Scientist: The target is an anti-sigma factor antagonist from Kribbella, or possibly one domain of it: MPTDVSGPFVCGWSAVGDCAVVRVAGRIDDVSAPTFETELHHVITTKRPTLVVDLRRVSHMDRAGIEVLRTAGELAIQHDGWLRIAGAASWLAELLSDLGERIRQYPSLADALPSYRPAPST

The starting design is an 87-residue minibinder: SRLIELAEKLMEDVSDENFIAFFLALDADFDYALKEYGPDDEEAMEYYDRLFALFFRAHHIFEDGYDEESREEIIAVLEELIEVLEQ

In silico complex, binder last:
Amino acid sequence: MPTDVSGPFVCGWSAVGDCAVVRVAGRIDDVSAPTFETELHHVITTKRPTLVVDLRRVSHMDRAGIEVLRTAGELAIQHDGWLRIAGAASWLAELLSDLGERIRQYPSLADALPSYRPAPST
Amino acid sequence: SRLIELAEKLMEDVSDENFIAFFLALDADFDYALKEYGPDDEEAMEYYDRLFALFFRAHHIFEDGYDEESREEIIAVLEELIEVLEQ
Repeated sequence: MPTDVSGPFVCGWSAVGDCAVVRVAGRIDDVSAPTFETELHHVITTKRPTLVVDLRRVSHMDRAGIEVLRTAGELAIQHDGWLRIAGAASWLAELLSDLGERIRQYPSLADALPSYRPAPST
Repeated sequence: SRLIELAEKLMEDVSDENFIAFFLALDADFDYALKEYGPDDEEAMEYYDRLFALFFRAHHIFEDGYDEESREEIIAVLEELIEVLEQ
């Protein structure tokens, strides 16, 4: 819900096959972290518990943002899913290394998504 | 263009498969543009933000329940999306 936050925080989701892709842009800090958390929890609990968070356009993240990702990853697991990270720049990937091995990082959206495959036919 | 062809295909056959095909193509185009222009190019970022917003709107309508009424809404959104692509 990127409505009244000053500056460029944007957050939205879309279905891609059985997964959700959550696209995030701008700063994830004390001001925007509650909105980011609400969106992730909504997607996990009401749409799909298997999600990729696309961080290509994130310009800043502090401890509040890291905690949102950690708790969302735990929530996804509780719903028999997973949370993956895609496209984090090197500075952000290092920052997020504290999330541990349960939240895996990928260089791109395509790498993080299960292979798209049309139904077999003969 | 490739994106316009895929948008037209999606309008002709509104389906998960065609939404996914368009999304992946748009994302690849955006990834290329982000690398070429950088995240500080406000005009380029606004262009893609508008394309994704229109796509998400069409896709959310589809996910909420697909019938003849929602099909008309989806097509109207995709027509607007094509207009943006033609800019």

How does it sit on the target?

Colleague: All the structures and binding outcomes here are computed, not measured. The binder's second and third helices lie against the target's strands and nearby loops. On helix 2, I20 and F23 cover a patch around target V16, while D27 and D31 form salt bridges with target R56. On helix 3, D49 pairs with target R57, F52 and F56 rest on target R23, and H59 and H60 hydrogen-bond to the target strand running from W13 to A15.

Scientist: Rank F52Y against the starting design. Which binds more strongly?

Colleague: The mutant is predicted to be far stronger, and it becomes the parent sequence. Either ring rests on target R23 from helix 3, but binder D49 now also forms a salt bridge with that arginine. The added hydroxyl may suit these charged surroundings, though it shows no hydrogen bond to the target.

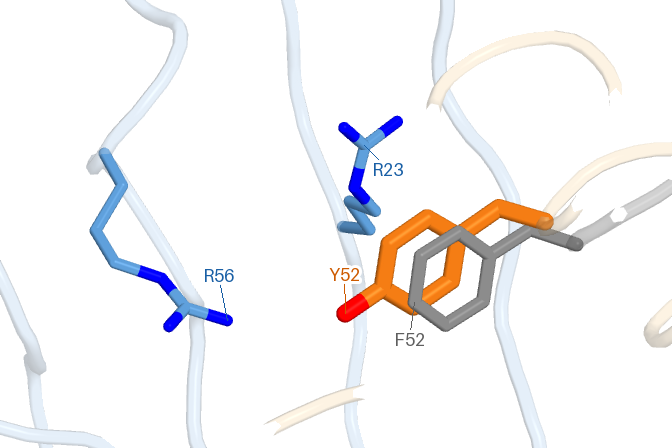
F52Y beside target R23 and R56, with the old side chain gray, the new one orange and target residues blue. Only one of the repeated predictions is pictured each time, with dashes for its possible hydrogen bonds; only those that persist from model to model count as bonds in the text.

Scientist: Should D49N be considered a gain-of-binding swap?

Colleague: No, it loses a great deal of predicted binding. The aspartate on helix 3 bridges target R23 and R57, whereas the asparagine mutant cannot be placed reliably. The side chains are similar in size, which suggests that the negative charge matters.

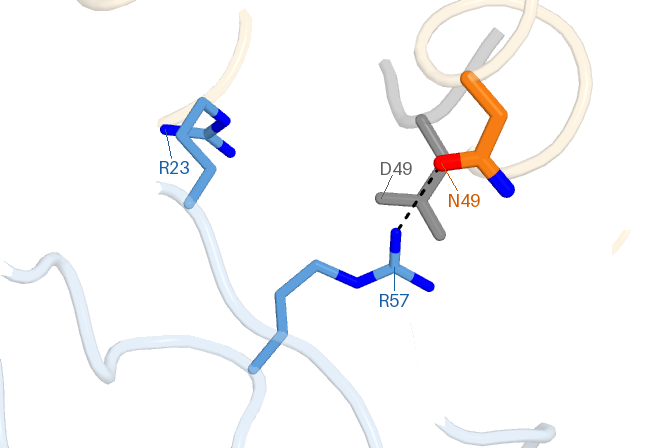
D49N with target R23 and R57.

Scientist: What is the expected affinity change for F55Y?

Colleague: An increase, so the parent sequence now carries F52Y/F55Y. The phenylalanine on helix 3 only grazes target S14, while tyrosine sits against it and hydrogen-bonds to it, a plausible source of the gain. Binder H59 gives up its own bond to that serine, but binder I20, F23 and L24 pick up contacts with target A15, S14 and V16, respectively.

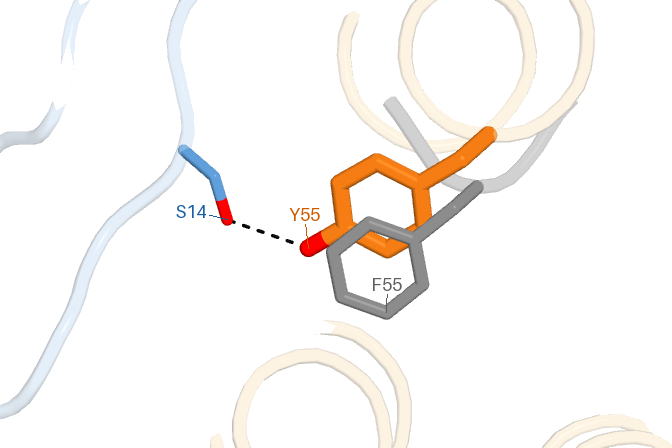
F55Y with target S14.

Scientist: Does Y52F make this binder stickier?

Colleague: No, it is modelled as much less sticky. The ring still lies on target R23, but the binder shifts and helix 2 loses its newly acquired contacts with target S14, A15 and V16. The hydroxyl seems important, although its direct contacts don't show why.

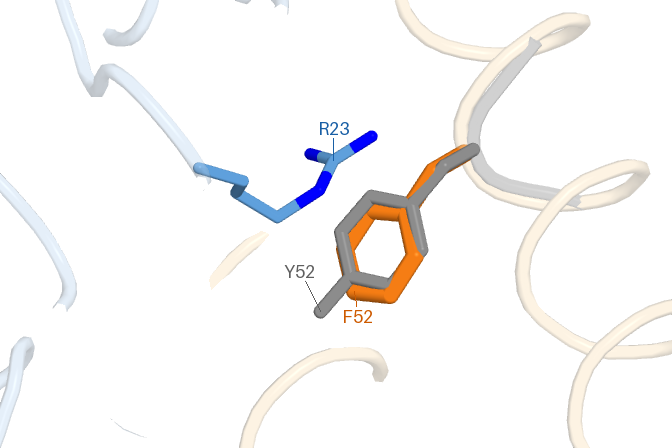
Y52F with target R23, the old binder overlaid on the new pose.

Scientist: Which binds more strongly, Y52T or the parent sequence?

Colleague: The parent sequence, by a wide predicted margin. Threonine hydrogen-bonds to target R23, but the ring's packing is gone and the binder moves. Taken with the phenylalanine result, this suggests that the position needs the ring and hydroxyl together.

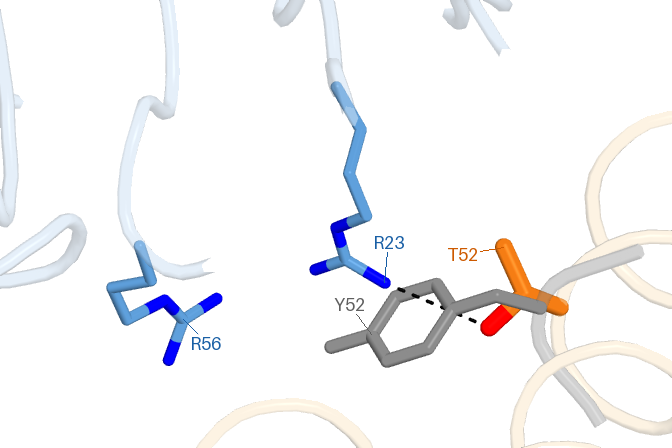
Y52T with target R23 and R56.

Scientist: Does D49S count as a gain in binding?

Colleague: No, the prediction is a large loss. With serine in place of the aspartate that pairs with target R23 and R57, no dependable binding arrangement emerges. As with asparagine, a neutral polar group appears unable to stand in for the carboxylate.

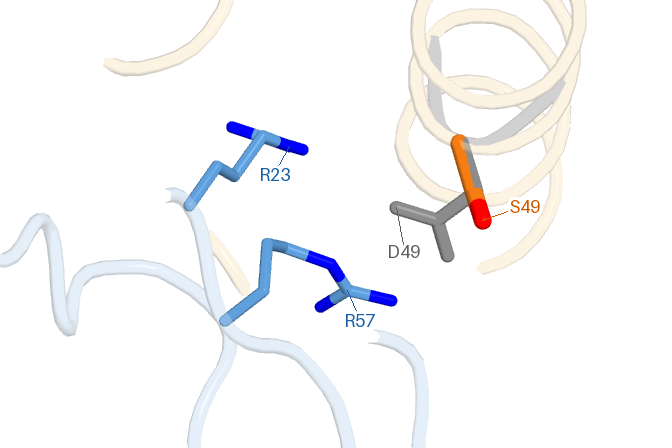
D49S with target R23 and R57, the mutant overlaid on the earlier design's pose.

Scientist: How is affinity expected to change with M45R?

Colleague: It falls sharply. Methionine on helix 3 lies against target R57. Arginine keeps that contact but brings a positive charge close to another, so repulsion is a likely cause. Helix 2 also loses some packing along target S14 to V16.

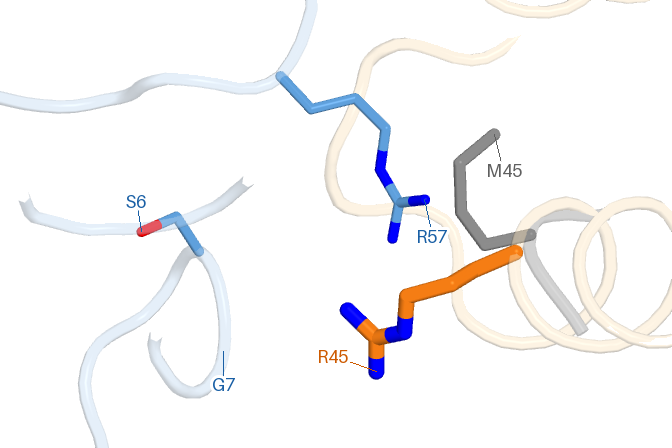
M45R with target S6, G7 and R57, the old binder overlaid on the new pose.

Scientist: Is the binder stickier with D49E?

Colleague: No, it is predicted to be far less sticky. Glutamate keeps the salt bridges to target R23 and R57, yet the binder shifts and sheds some helix 2 contacts. Charge alone is apparently insufficient, and the extra methylene may fit poorly between these arginines.

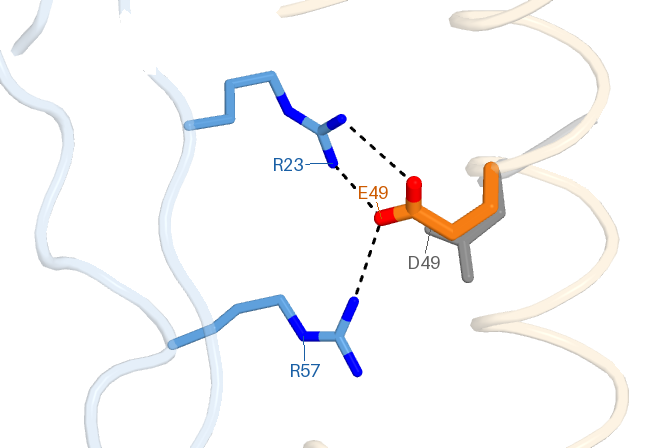
D49E with target R23 and R57, the old binder overlaid on the new pose.

Scientist: How does R2M rank against the parent sequence?

Colleague: They look equivalent in predicted binding, so the swap isn't kept. The arginine, on helix 1, has no lasting contact with the target, and methionine merely brushes A119, P120 and S121 in the target's tail. That is probably too peripheral to matter.

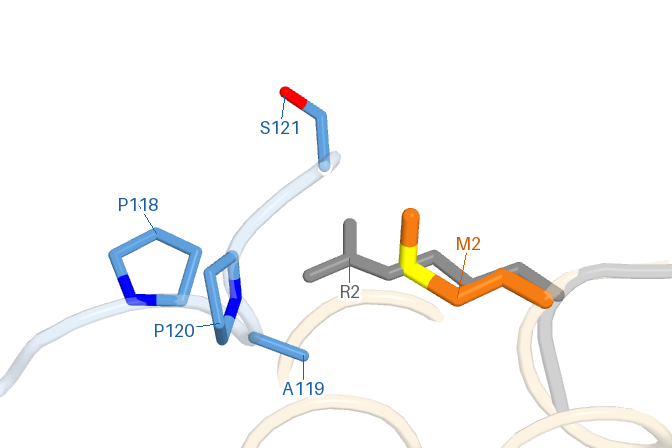
R2M with target P118, A119, P120 and S121.

Scientist: Is F30Y a gain-of-binding mutant?

Colleague: No, computed binding drops steeply. The helix 2 ring stays against target R56 and R57, and tyrosine adds hydrogen bonds to target R23 and R57. However, binder I20, F23 and L24 lose contacts along the target strand. The hydroxyl may disturb arginines that binder D49 already engages, so extra hydrogen bonds need not be a net benefit.

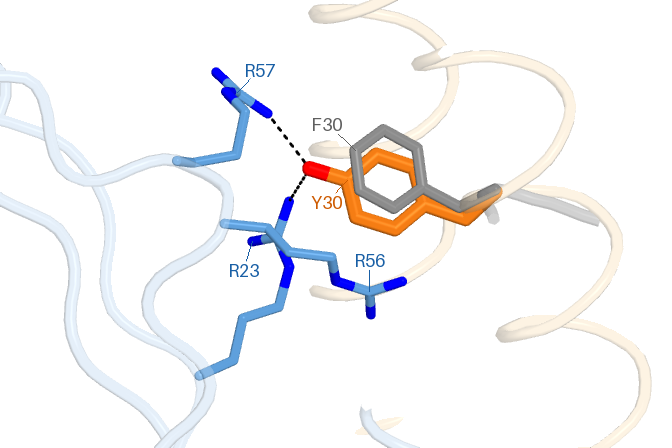
F30Y with target R23, R56 and R57.

Scientist: What affinity change is expected from F62Y?

Colleague: An increase, and the parent sequence becomes F52Y/F55Y/F62Y. Neither ring at this helix 3 position makes sustained contact with the target, so the contacts don't explain the gain.

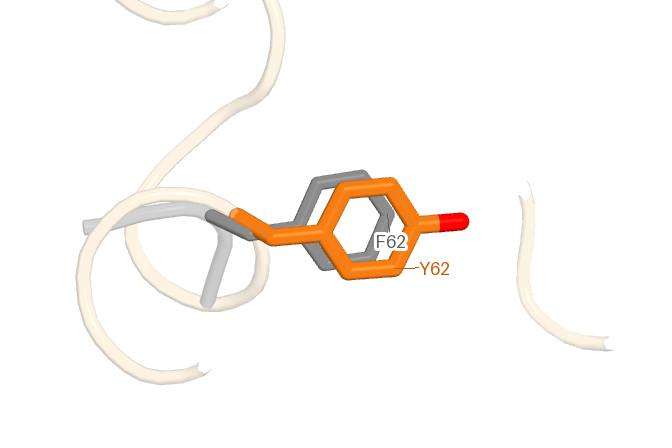
F62Y, with no target residue near enough to be drawn.

Scientist: Does F23T make it stickier?

Colleague: No, much less sticky in the prediction. From helix 2, phenylalanine covers target S14, V16, V21 and L109, a mostly hydrophobic patch. Threonine trades that for a hydrogen bond to target R23, probably a poor exchange for the buried surface. Binder D49 also loses its bridge to target R23, and binder Y55 its bond to target S14.

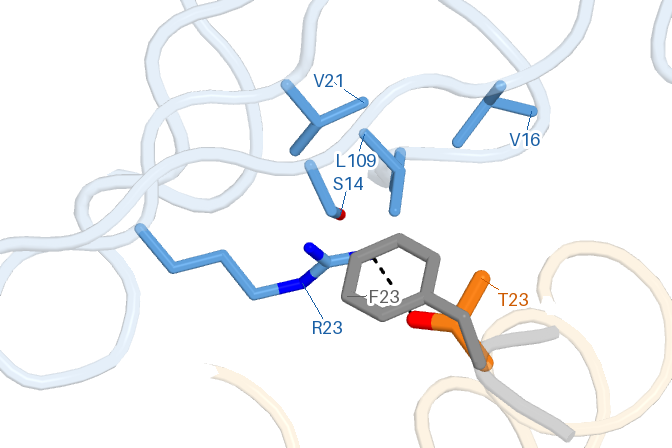
F23T with target S14, V16, V21, R23 and L109.

Scientist: Between H59N and the parent sequence, which is stronger?

Colleague: The parent sequence is predicted to bind more strongly. Histidine on helix 3 lies against target W13 and S14 and hydrogen-bonds to the W13 backbone. Asparagine bonds instead to target S14 and the A15 backbone, while binder Y55 loses its bond to that serine. The new bonds may not make up for that loss and the missing ring.

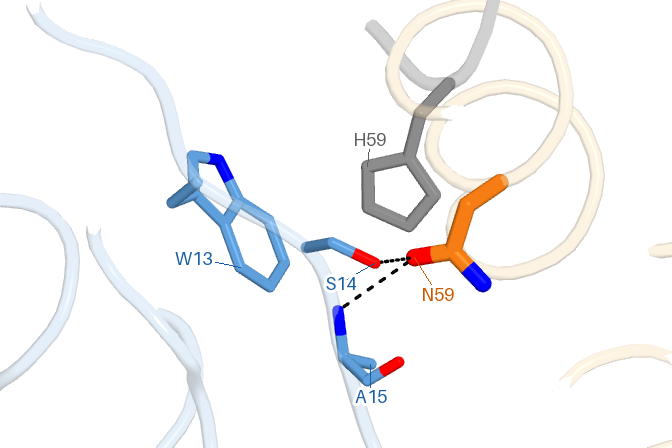
H59N with target W13, S14 and A15.

Scientist: Should H60Q be called a gain in binding?

Colleague: No, it is neutral for predicted binding, and histidine stays. In the current parent sequence, this helix 3 residue no longer holds a stable contact, and glutamine only skims target W13. There seems to be little to lose or gain.

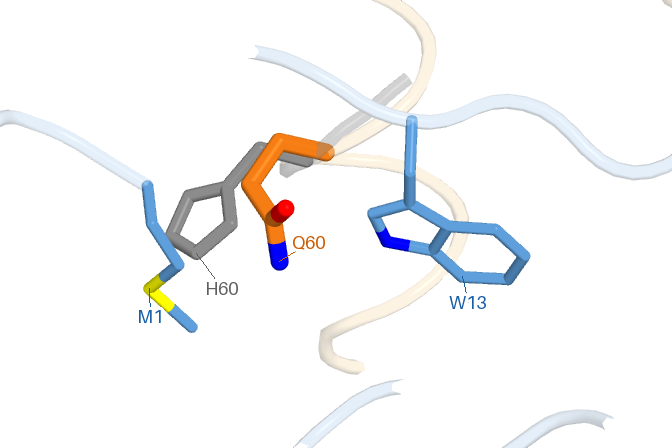
H60Q with target M1 and W13.

Scientist: What is L34R expected to do to affinity?

Colleague: Decrease it. Leucine and arginine both rest against target R56 from helix 2, so the contacts alone don't separate them. A positive side chain may simply be less welcome than a hydrophobic one beside that arginine.

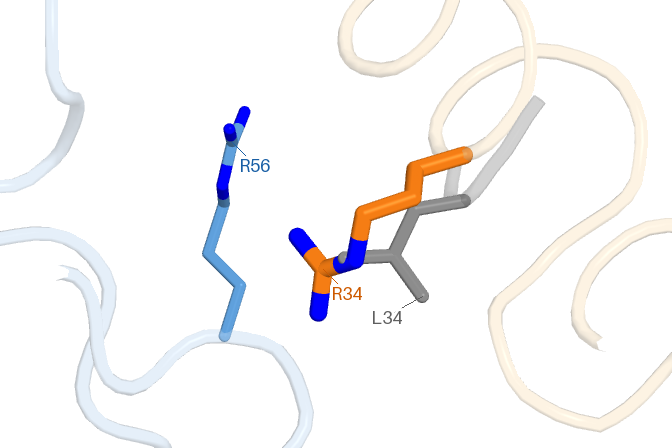
L34R with target R56.

Scientist: Would D16E give a stickier binder?

Colleague: No, it is modelled as less sticky. The aspartate on helix 2 has no persistent target partner, and glutamate just reaches target A15 and G17. Elsewhere, binder H59 and H60 gain contacts, but F23 and L24 lose some packing and Y55 loses its bond to target S14. The cost may therefore be indirect.

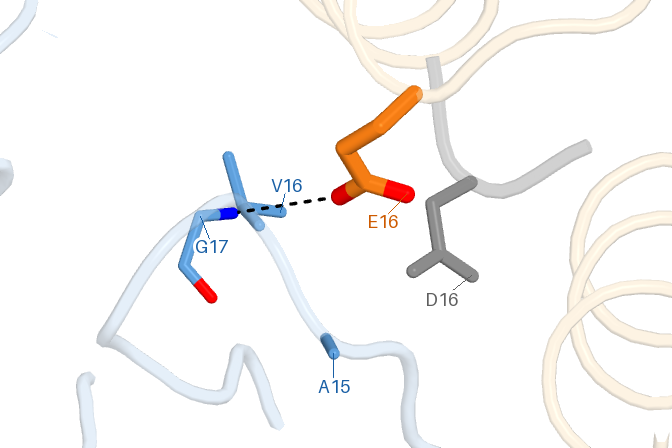
D16E with target A15, V16 and G17.

Scientist: Rank Y52F against the parent sequence now that it includes Y62.

Colleague: The parent sequence is far stronger in the prediction. Phenylalanine still meets target R23, but binder L24 leaves target V16 and binder E63 loses a salt bridge with target K47. The preference for tyrosine holds in this background too.

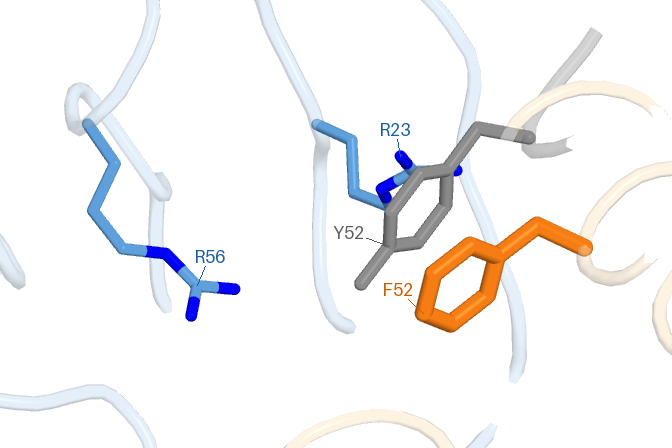
Y52F with target R23 and R56.

Scientist: And is D49E a gain-of-binding swap in this background?

Colleague: No, it loses heavily in predicted binding. The salt bridges to target R23 and R57 persist and no other contacts change, so they leave the loss unexplained. A need for aspartate's shorter reach remains a reasonable inference.

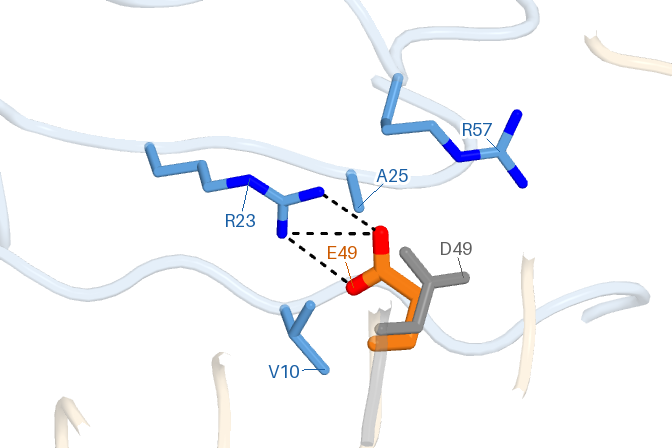
D49E with target V10, R23, A25 and R57.

Scientist: Which design comes out best overall?

Colleague: The one carrying F52Y/F55Y/F62Y, which has a confidently modelled interface and is predicted to bind far better than the start: SRLIELAEKLMEDVSDENFIAFFLALDADFDYALKEYGPDDEEAMEYYDRLYALYFRAHHIYEDGYDEESREEIIAVLEELIEVLEQ

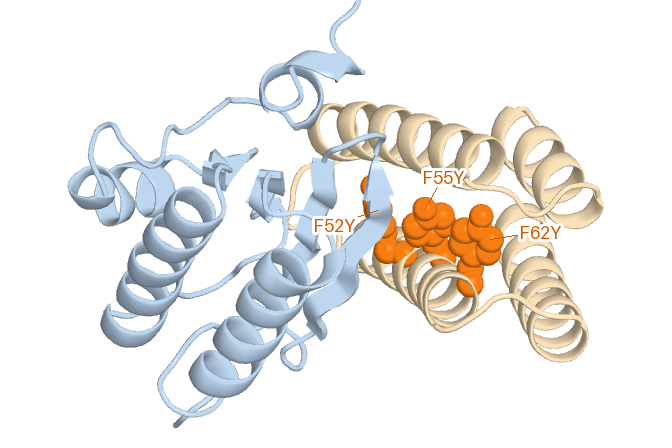
The whole final complex, with the target pale blue, the binder pale orange and the F52Y/F55Y/F62Y side chains as orange spheres.

Scientist: So what does this target want from a binder?

Colleague: The predictions favor a close match to its arginines. Binder position 49 needs aspartate between target R23 and R57, and position 52 needs tyrosine against R23. Around target R56 and R57, the binder's nonpolar F30, L34 and M45 beat the replacements tried. Binder D27 and D31 pair with target R56, and binder F56 lies on target W13 and R23, though those binder positions are untested.

Along the target's strands, the predictions favor binder F23 over the hydrophobic patch, Y55 hydrogen-bonding to target S14, and H59 against target W13. They also prefer tyrosine at binder position 62, for no evident reason.

They argue against neutralizing D49, lengthening D49 or D16, removing the rings at 23, 52 or 59, and placing arginine beside the target's own. Hydroxyls have to be judged site by site: tyrosine improves predicted binding at binder positions 52, 55 and 62, but greatly weakens it at 30.